A phenylalanine on a helix, with valine, isoleucine and several glutamates nearby, marks the site considered here. The target is a DUF2007 domain-containing protein from Alphaproteobacteria, and the binder is an antibody Fv. None of these designs has been made or tested, so structures and binding outcomes alike are predictions.

Target sequence: MIEVHRTNDPVEMSFVQAVLKEAGIKTFVTDDQTSSLYGGSLKQLRPRLMVADDDAEEAKRLLKEAFAEIAKSEGA

Starting design: VH: QVQLQQWGAGLLKPSETLSLTCAVYGGSDGIYDYSWIRQPPGKGLEWIGEISESGSATYNPSLKSRVTMSVDTSKNQFSLKVSSVTAADTAVYFCARAEEGSYNYDVWGKGTTVTVSS VL: QSVLTQPPSASGTPGQRVSISCSGSSSSLRYKIVWWYQQLPGTAPKLLIFNNWNRPSGVPDRFSGSKSGTSASLAISGLRSEDEADYYCAAIRYLLKILVFGTGTKVTVL

Folding the sequences together gives this model.
Amino acid sequence: MIEVHRTNDPVEMSFVQAVLKEAGIKTFVTDDQTSSLYGGSLKQLRPRLMVADDDAEEAKRLLKEAFAEIAKSEGA
Amino acid sequence: QVQLQQWGAGLLKPSETLSLTCAVYGGSDGIYDYSWIRQPPGKGLEWIGEISESGSATYNPSLKSRVTMSVDTSKNQFSLKVSSVTAADTAVYFCARAEEGSYNYDVWGKGTTVTVSS
Amino acid sequence: QSVLTQPPSASGTPGQRVSISCSGSSSSLRYKIVWWYQQLPGTAPKLLIFNNWNRPSGVPDRFSGSKSGTSASLAISGLRSEDEADYYCAAIRYLLKILVFGTGTKVTVL
């Protein structure tokens, strides 16, 4: 498993998962149990978005393209 | 179980300031963001903005020049002010709560009807 | 993108499946997270779907969310008379953290 993104923003995490799901890439998120045990916010923990090793390069490329398109379409 | 109760003046004249308050009862552990959403008669929902427990606020750009939100943590209350009201501000105003950063508004007040007359 | 468009109405008979679309401009929902709210007559909205397809506790599994291409959809299977309500999608402008509601759909049970 390879980390392709890390964020404590729950909307950003849901967004990156949706991008990869649309491309048929299975994803896994870690650190949820630690957050729930201590009652902390996702702000204090940085959940990691993980994919299979064979998907990692494509996943990174797709996320880069998605963030670039958001910056272009939502800018200013 | 958590509940939001809201109150404020329901009848205003043009140019007055709308002032509404929402109080949190039966709250739980956690960090929350608070929002105001309005609905003109027979129309859809309009998000006004959101404020964090620390007082950091984000507003709908179409209303930002006239809107102020505030939080009073000592009373578990948050408030909305809309200045220079017109008939276009006639609506039911709802307060709502979401877990921090989630925008999952799963707890709502019952609404306050505000009418701006001539 | 400042507007999420929904059909103004949808209808079905009890037991049928009704689908409600939610769309923005050509690219608006492809890279966005969508919420759905139900508003029964005379009441506050209720969160029905979050994160595109997740249901809060207490929401029946006959309500489902999906995304295809640049649009999102809410499906109500096994339509019941109590499902007669207004339904709103919502999305966030990610960079500005501004939430936008859709235009709303009145569902009528025939």
């Amino acid at each position: 498993m390879i980390e392709v993104h890390r964020t404590n923003d729950p909307v950003e995490m849901s967004f990156v998962q949706a991008v990869l799901k649309e491309a048929g890439i299975k994803t896994f998120v870690t650190d949820d149990q630690t957050s729930s045990l201590y009652g902390g916010s996702l702000k204090q923990l940085r959940p990691r978005l993980m994919v299979a090793d064979d998907d990692a390069e494509e996943a990174k490329r797709l996320l880069k393209e998605a963030f670039a398109e958001i910056a272009k379409s939502e800018g200013a | 179980q958590v509940q939001l109760q809201q109150w404020g003046a329901g009848l205003l004249k043009p140019s007055e300031t709308l002032s509404l308050t929402c109080a949190v009862y039966g709250g739980s552990d956690g960090i929350y963001d608070y929002s105001w959403i309005r609905q003109p008669p027979g129309k859809g929902l309009e998000w006004i903005g959101e404020i964090s427990e620390s007082g950091s606020a984000t507003y709908n750009p179409s209303l930002k020049s006239r809107v102020t939100m505030s939080v009073d943590t000592s009373k578990n209350q948050f408030s909305l002010k809309v200045s220079s009201v017109t008939a276009a501000d006639t609506a039911v105003y709802f307060c709502a709560r979401a877990e921090e950063g989630s925008y999952n508004y799963d707890v709502w007040g019952k609404g306050t009807t505000v009418t701006v007359s001539s | 993108q400042s507007v999420l468009t929904q059909p103004p109405s949808a209808s079905g008979t009890p037991g049928q499946r009704v689908s409600i679309s939610c769309s923005g401009s050509s690219s608006s929902l492809r890279y966005k997270i969508v919420w759905w709210y139900q508003q029964l007559p005379g009441t506050a909205p209720k969160l029905l779907i979050f994160n595109n397809w997740n249901r809060p506790s207490g929401v029946p599994d006959r309500f489902s969310g999906s995304k295809s291409g640049t649009s999102a959809s809410l499906a109500i299977s096994g339509l019941r008379s109590e499902d007669e309500a207004d339904y709103y999608c919502a999305a966030i402008r990610y960079l500005l953290k501004i939430l936008v509601f859709g235009t709303g759909t009145k569902v009528t049970v025939l």

Numbering is sequential along each chain. Binder residues are marked VH or VL, and unmarked numbered residues belong to the target. At the start, VL Tyr31 and VL Ile33 lie against Phe15, VL Trp53 covers Ala18 and Lys21, and CDR-L3 reaches from Val11 to Glu74. This design is the first running best.

Following VH Gly101→Trp, how does the binder compare with the running best?

Result: It is predicted to bind worse. The glycine, in CDR-H3, only grazes Asp9, Pro10 and Val11. The tryptophan cannot be placed reliably, so a lack of room for its large ring is no more than a plausible explanation. The starting design stays.

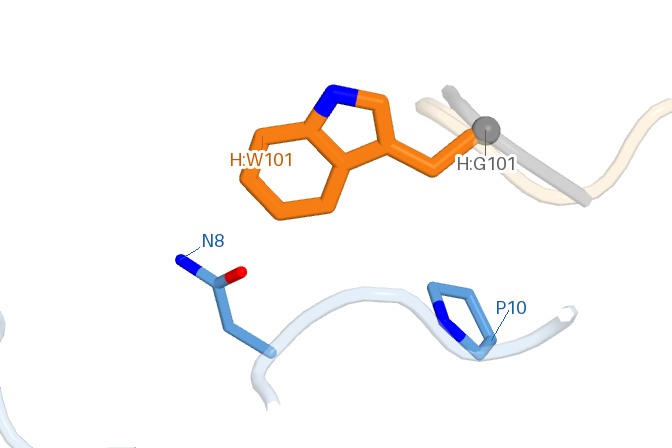
VH Gly101→Trp beside Asn8 and Pro10, with the old side chain in gray, the new one in orange and target residues in blue. Each close-up shows one of several predicted models, with close polar atoms joined by dashes; the description keeps to bonds found in a majority of the models.

In which direction does VL Ile33→Leu + VL Arg93→Ala push binding?

Result: Sharply upward in the prediction, and this candidate becomes the running best. In CDR-L1, leucine rests on Ser14 and Phe15 as isoleucine did. In CDR-L3, arginine's hydrogen bond to the Glu74 backbone gives way to an alanine lying against that residue.

Elsewhere, VH Gly101 gains a backbone-to-backbone hydrogen bond with Val11, framework residue VL Lys67 forms a salt bridge with Glu22, and VL Tyr94 meets Phe67. VL Tyr31 leaves Val19, and VL Lys32 loses its salt bridge with Glu74. The Fv seems to settle into a better seat, though neither change can take the credit alone.

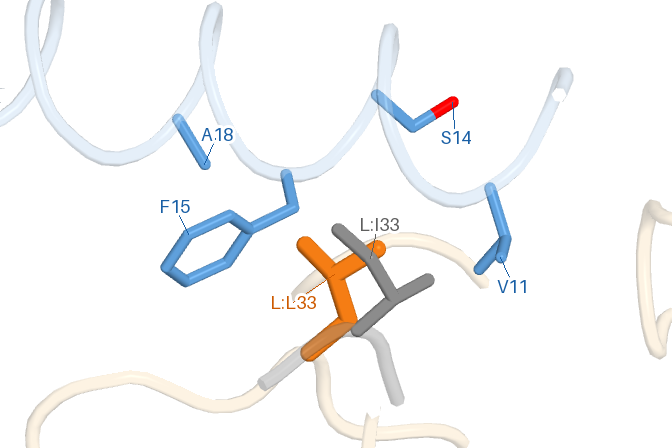
VL Ile33→Leu with target Val11, Ser14, Phe15 and Ala18.

Suppose VL Arg30→His + VL Trp53→Gln were present. Would this be a poorer binder?

Result: Yes, a poorer one is predicted, and the pair is dropped. Neither residue at VL position 30 holds a lasting contact. The CDR-L2 tryptophan spreads over Ala18, Lys21 and Glu22, whereas glutamine just brushes Lys21, and the salt bridge from VL Lys67 to Glu22 disappears. A broad ring probably suits this helix face, where it can cover alanine and the carbon stems of charged side chains, but its role is not isolated.

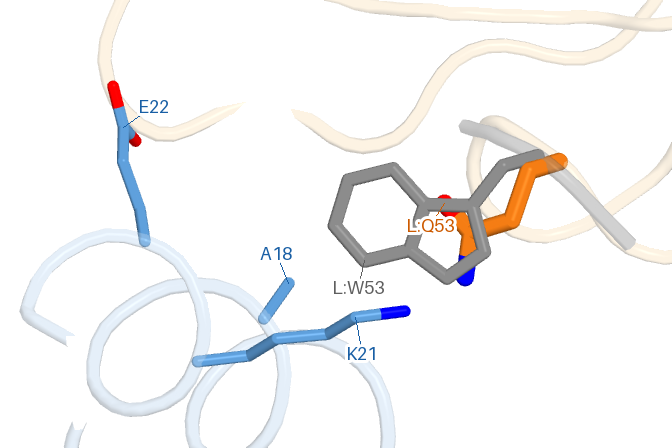
VL Trp53→Gln with target Ala18, Lys21 and Glu22.

Can VL Ile92→Leu be regarded as beneficial for engaging the target?

Result: Yes, it is predicted to be beneficial, and it joins the running best. Isoleucine at this CDR-L3 position hardly reaches Val11, while leucine sits against it. The two are the same size, so moving the branch farther from the backbone likely brings a methyl group to where it can cover the valine.

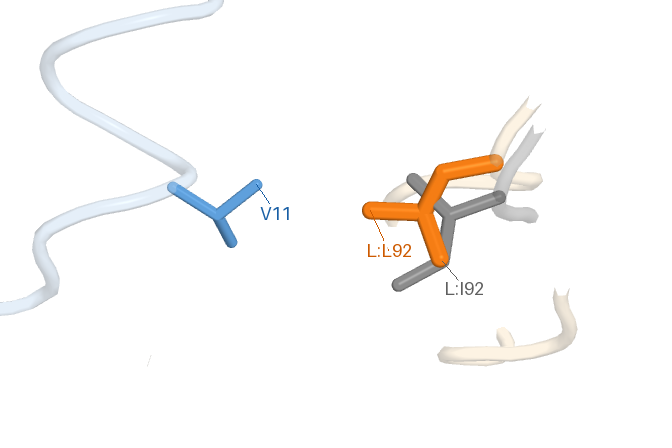
VL Ile92→Leu beside target Val11.

Frankly, is VL Leu95→Lys bad news for binding?

Result: No, the prediction is neutral news, and leucine stays. This CDR-L3 leucine touches Ile70, Ala71, Glu74 and Ala76. Lysine gives up that packing but keeps the backbone hydrogen bond to Glu74. Next door, VL Tyr94 gains contact with Phe15 and loses its hydrogen bond to Glu12. The backbone at VL position 95 may matter more than the side chain.

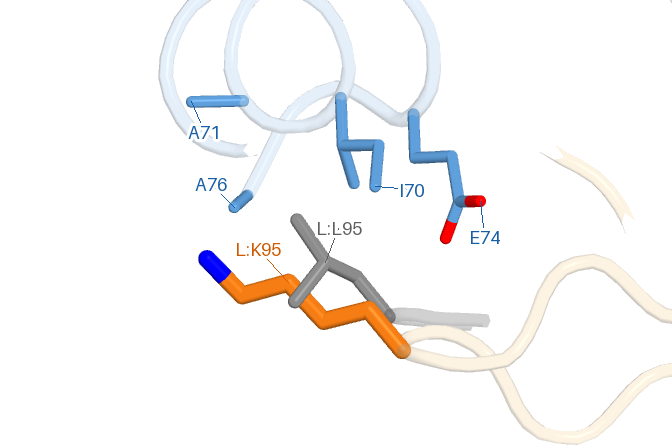
VL Leu95→Lys with target Ile70, Ala71, Glu74 and Ala76.

What is the effect of VL Tyr31→His + VL Leu96→Asp on affinity?

Result: Predicted affinity falls steeply, and neither change is kept. The CDR-L1 tyrosine spans Phe15, Val19, Ala66, Glu69 and Ile70, and the smaller histidine lets go of Val19 and Ile70. In CDR-L3, leucine lies against Glu74 and hydrogen-bonds to it through the backbone, while aspartate scarcely meets it. VL Ala93 also parts from Glu74, and VL Leu95 from Ala71. Lost hydrophobic cover and repulsion between acids could both contribute.

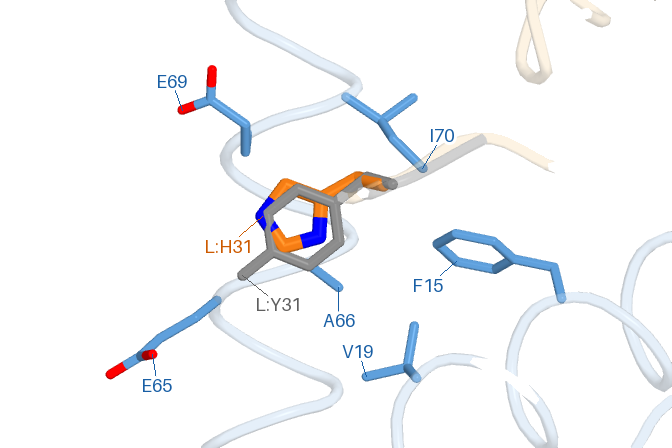
VL Tyr31→His with target Phe15, Val19, Glu65, Ala66, Glu69 and Ile70.

Following VH Gly101→Tyr, how does binding compare with that of the running best?

Result: It is computed to be far worse, so glycine remains. Tyrosine leans on Pro10, but the backbone hydrogen bond with Val11 is gone. VL Asn51 gains packing against Ser14 and VL Tyr94 a hydrogen bond to Asp9, while VL Trp53 slips off Glu22 and VL Tyr94 off Ile70. Glycine probably allows a close backbone approach that the new contacts cannot replace.

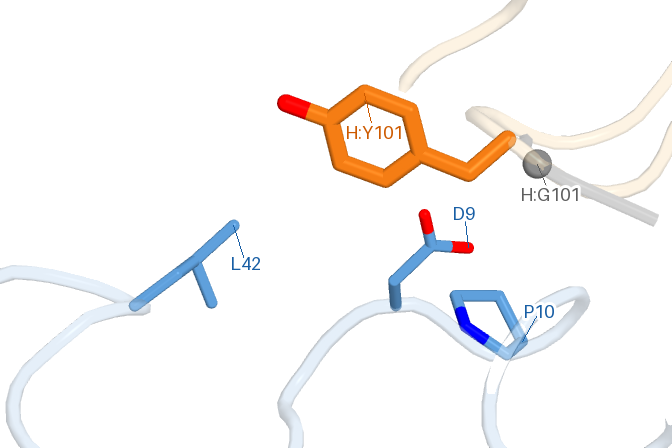
VH Gly101→Tyr with target Asp9, Pro10 and Leu42.

Which way does VL Tyr94→Leu move binding?

Result: Upward, as modelled, giving a new running best. The CDR-L3 tyrosine contacts Val11, Glu12 and Ile70 and hydrogen-bonds to Glu12. Leucine forfeits that bond, keeps the packing and the backbone hydrogen bond to Glu74, and adds Phe15 and Phe67. A compact nonpolar side chain appears to fit this hydrophobic patch between helices better than a long ring with a polar tip.

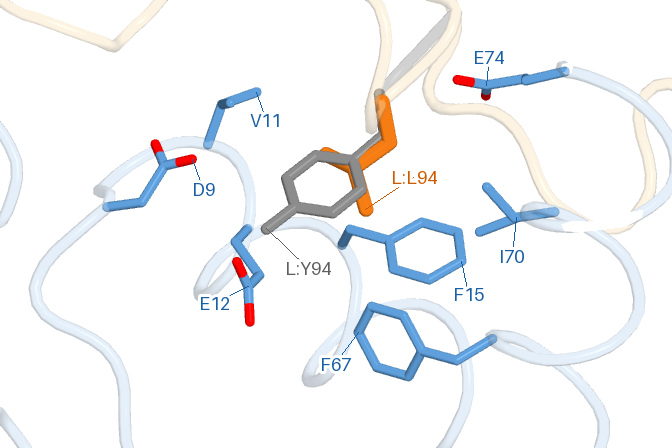
VL Tyr94→Leu with target Asp9, Val11, Glu12, Phe15, Phe67, Ile70 and Glu74.

Suppose the binder carried VH Gly101→Phe + VL Leu96→His. Would it bind more poorly?

Result: Yes, much more poorly by prediction, and the candidate is set aside. Like tyrosine, phenylalanine trades the backbone bond with Val11 for contact with Pro10. Histidine preserves leucine's contacts with Glu74 and adds a hydrogen bond to that residue's backbone. Losing the glycine is therefore the likelier cause, although histidine is not tested alone.

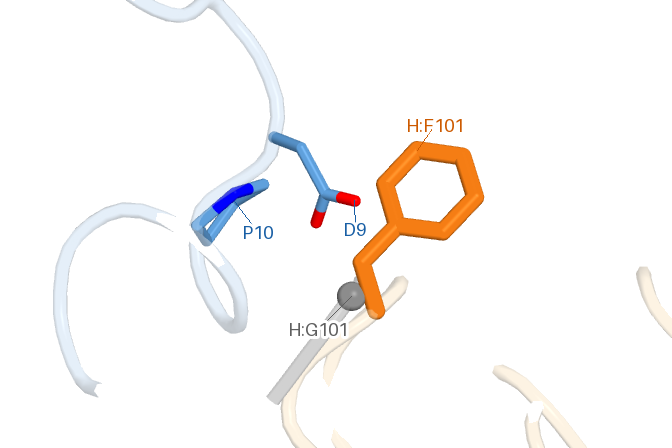
VH Gly101→Phe beside target Asp9 and Pro10.

Can VL Arg30→Leu + VL Leu92→Tyr be counted as beneficial?

Result: No, it is predicted to be detrimental, and the running best stands. The CDR-L1 arginine only skims Glu22, whereas its replacement rests on Glu69. Tyrosine at VL position 92 still meets Val11. VL Tyr31 gains Val19 and Glu65 but loses Ile70, VL Lys32 hydrogen-bonds to Ser73, and the salt bridge from VL Lys97 to Asp9 breaks. Either change might shift the loops enough to outweigh the added contacts.

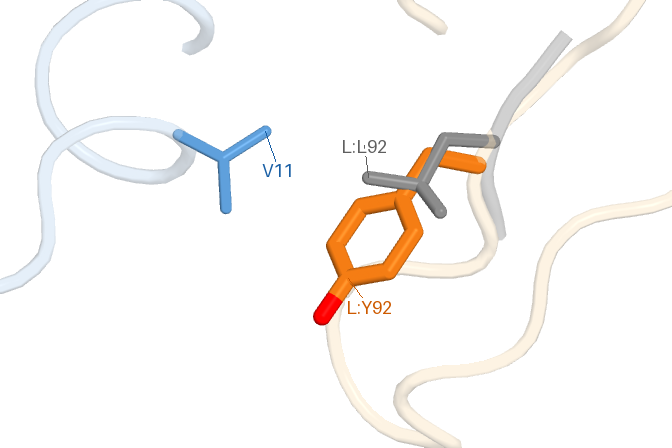
VL Leu92→Tyr beside target Val11.

Is VH Gly101→Thr + VH Asn104→Tyr bad news for binding?

Result: Yes, predicted binding suffers badly, and both changes are discarded. Threonine loses the backbone bond with Val11 and makes only glancing contact with Asp9, Pro10 and Val11. VH position 104, also in CDR-H3, has no stable contact before or after. An indirect effect from there is possible, but the outcome fits the idea that even a modest side chain is unwelcome at VH position 101.

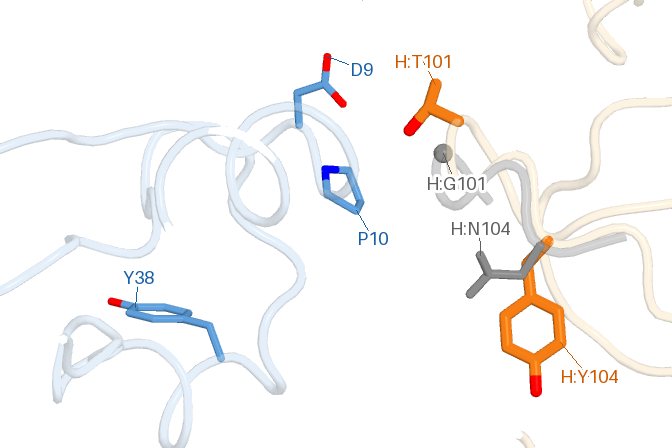
VH Gly101→Thr + VH Asn104→Tyr with target Asp9, Pro10 and Tyr38.

How does VH Ile31→Leu + VL Leu95→Lys affect affinity?

Result: Computed affinity shows no discernible shift, and the pair is not adopted. The CDR-H1 position makes no lasting contact with either residue. Lysine keeps the backbone bond to Glu74 and the contact with Ile70, and exchanges packing against Ala71 and Glu74 for contact with Phe67 and a salt bridge to Glu12. An exposed salt bridge often barely repays the cost of shedding water, which may apply here.

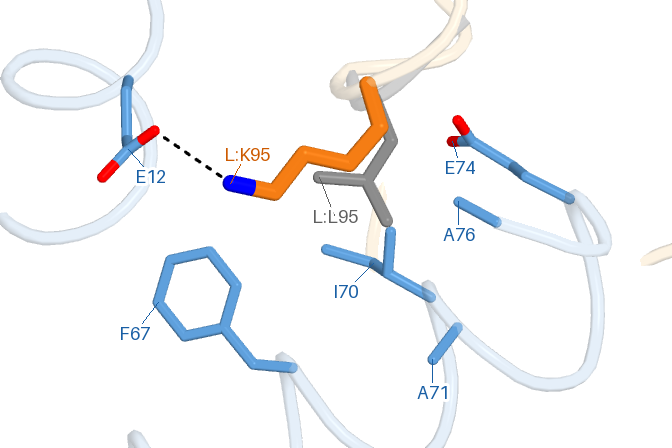
VL Leu95→Lys with target Glu12, Phe67, Ile70, Ala71, Glu74 and Ala76.

Following VH Glu100→Val, how does the candidate compare with the running best?

Result: It is expected to bind comparably, and glutamate is retained. This CDR-H3 residue forms a salt bridge with Lys43 in the starting design, but in the running best it merely brushes Pro10, as does valine. With so little contact, its charge seems to count for little.

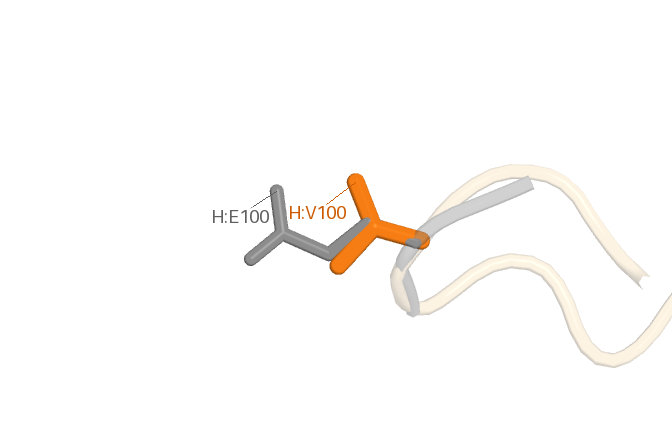
VH Glu100→Val, with no target residue near enough to be drawn.

In which direction does VH Tyr103→Phe + VL Ala93→Ser push binding?

Result: Nowhere much; predicted binding stays put, as does the running best. Either CDR-H3 ring lies against Val11, and either small CDR-L3 residue against Glu74. VL Lys97 picks up a contact with Val11. Removing one hydroxyl and adding another appears tolerable, at least in combination.

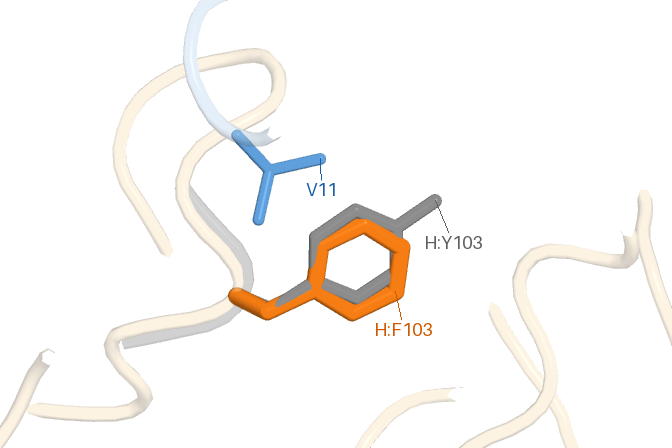
VH Tyr103→Phe beside target Val11.

Suppose VL Leu94→Trp + VL Leu96→His were present. Would the binder be poorer?

Result: Yes, far poorer in the prediction, so both leucines stay. Tryptophan touches the same residues as VL Leu94, and histidine still lies against Glu74 and bonds to its backbone. Yet both positions lose the hydrogen bonds that their own backbones make to Glu74. Since histidine keeps that bond in the earlier candidate, the bulky tryptophan may be levering the loop out of position.

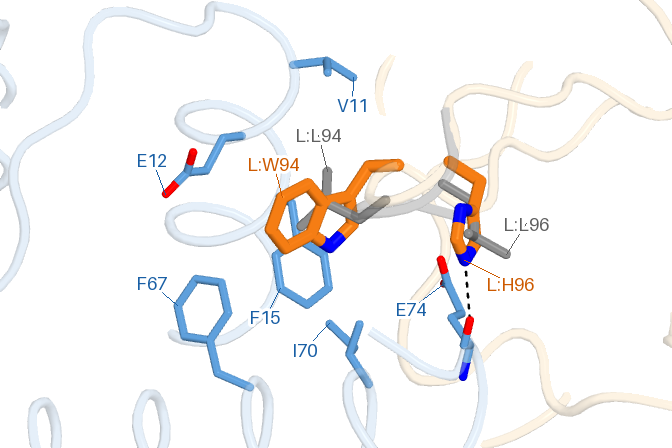
VL Leu94→Trp + VL Leu96→His with target Val11, Glu12, Phe15, Phe67, Ile70 and Glu74.

Can VL Leu33→Val be regarded as beneficial for binding?

Result: No, it is modelled as strongly detrimental, and leucine is kept. Valine holds Ser14 and Phe15 and also reaches Val11. VL Arg30 gains a salt bridge with Glu22, VL Tyr31 meets Val19, and VL Asn51 presses on Ser14. However, VH Gly101 loses its backbone bond with Val11, VH Tyr103 leaves Val11, and VL Trp53 leaves Glu22.

Valine branches next to the backbone, like the starting isoleucine, and the VH Gly101 bond is absent with both. Leucine's shape may thus help seat the target against CDR-H3.

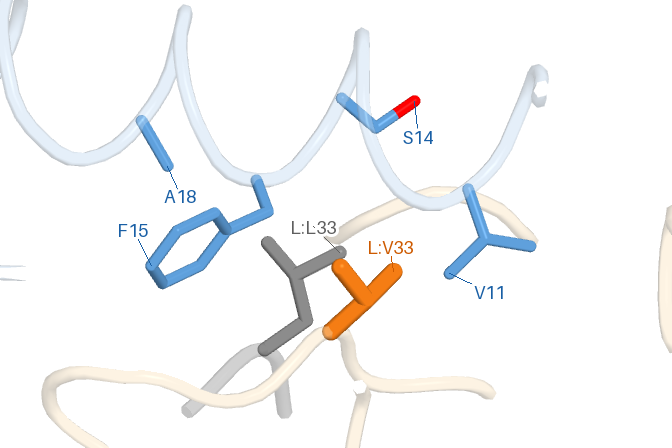
VL Leu33→Val with target Val11, Ser14, Phe15 and Ala18.

Plainly put, is VL Asn52→Asp bad news for binding?

Result: Yes, predicted binding suffers, and asparagine remains. This CDR-L2 residue lightly touches Ala18 and Glu22, and aspartate only Ala18. VL Leu33 gains Val11, but Glu22 loses both VL Trp53 and its salt bridge with VL Lys67, and the bond between VH Gly101 and Val11 goes too. Because size hardly changes, repulsion between the new negative charge and Glu22 is a reasonable inference.

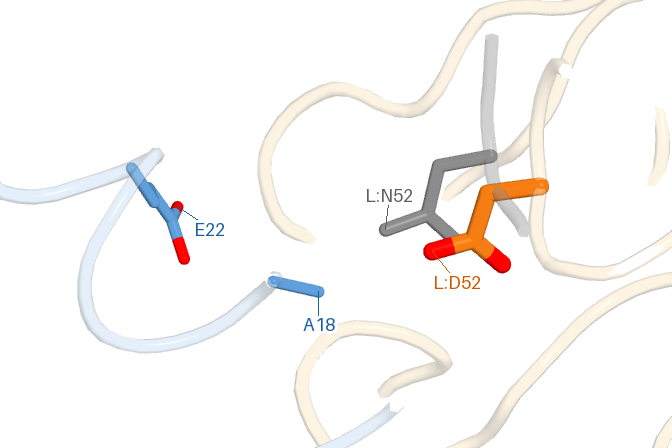
VL Asn52→Asp with target Ala18 and Glu22.

The best design of the series carries VL Ile33→Leu + VL Ile92→Leu + VL Arg93→Ala + VL Tyr94→Leu. It is predicted to bind far better than the start, and its interface is modelled with confidence.

Final design: VH: QVQLQQWGAGLLKPSETLSLTCAVYGGSDGIYDYSWIRQPPGKGLEWIGEISESGSATYNPSLKSRVTMSVDTSKNQFSLKVSSVTAADTAVYFCARAEEGSYNYDVWGKGTTVTVSS VL: QSVLTQPPSASGTPGQRVSISCSGSSSSLRYKLVWWYQQLPGTAPKLLIFNNWNRPSGVPDRFSGSKSGTSASLAISGLRSEDEADYYCAALALLLKILVFGTGTKVTVL

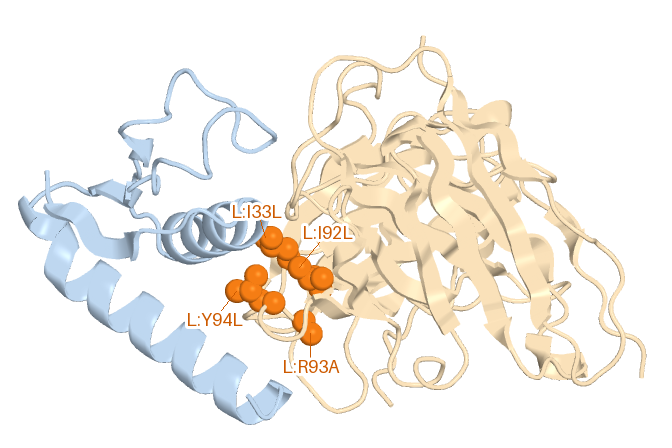
The whole final complex, with the target in pale blue, the binder in pale orange and the side chains that differ from the start as orange spheres.

For this target, the predictions favor well-fitted nonpolar side chains over Val11, Phe15, Phe67 and Ile70, with leucine preferred at VL positions 33, 92 and 94. Aromatic rings flank them: VL Tyr31 across Phe15 and Ile70, VL Trp53 over Ala18, Lys21 and Glu22, and tyrosine or phenylalanine at VH position 103 against Val11. They also favor backbone hydrogen bonds, from glycine at VH position 101 to Val11 and from VL positions 94 to 96 to Glu74, with a small residue at VL position 93. VL Lys67 and VL Lys97 supply positive partners for Glu22 and Asp9, while VL position 95 and VH position 100 tolerate the alternatives tried.

The predictions argue against replacing VH Gly101, shortening VL Leu33 to valine, or placing an acid at VL position 52. On the less certain evidence of paired changes, they also disfavor an acid at VL position 96, large rings at VL positions 92 and 94, and smaller polar replacements for VL Tyr31 and VL Trp53. Above all, they favor side chains that cover the hydrophobic patch while leaving the backbone hydrogen bonds intact.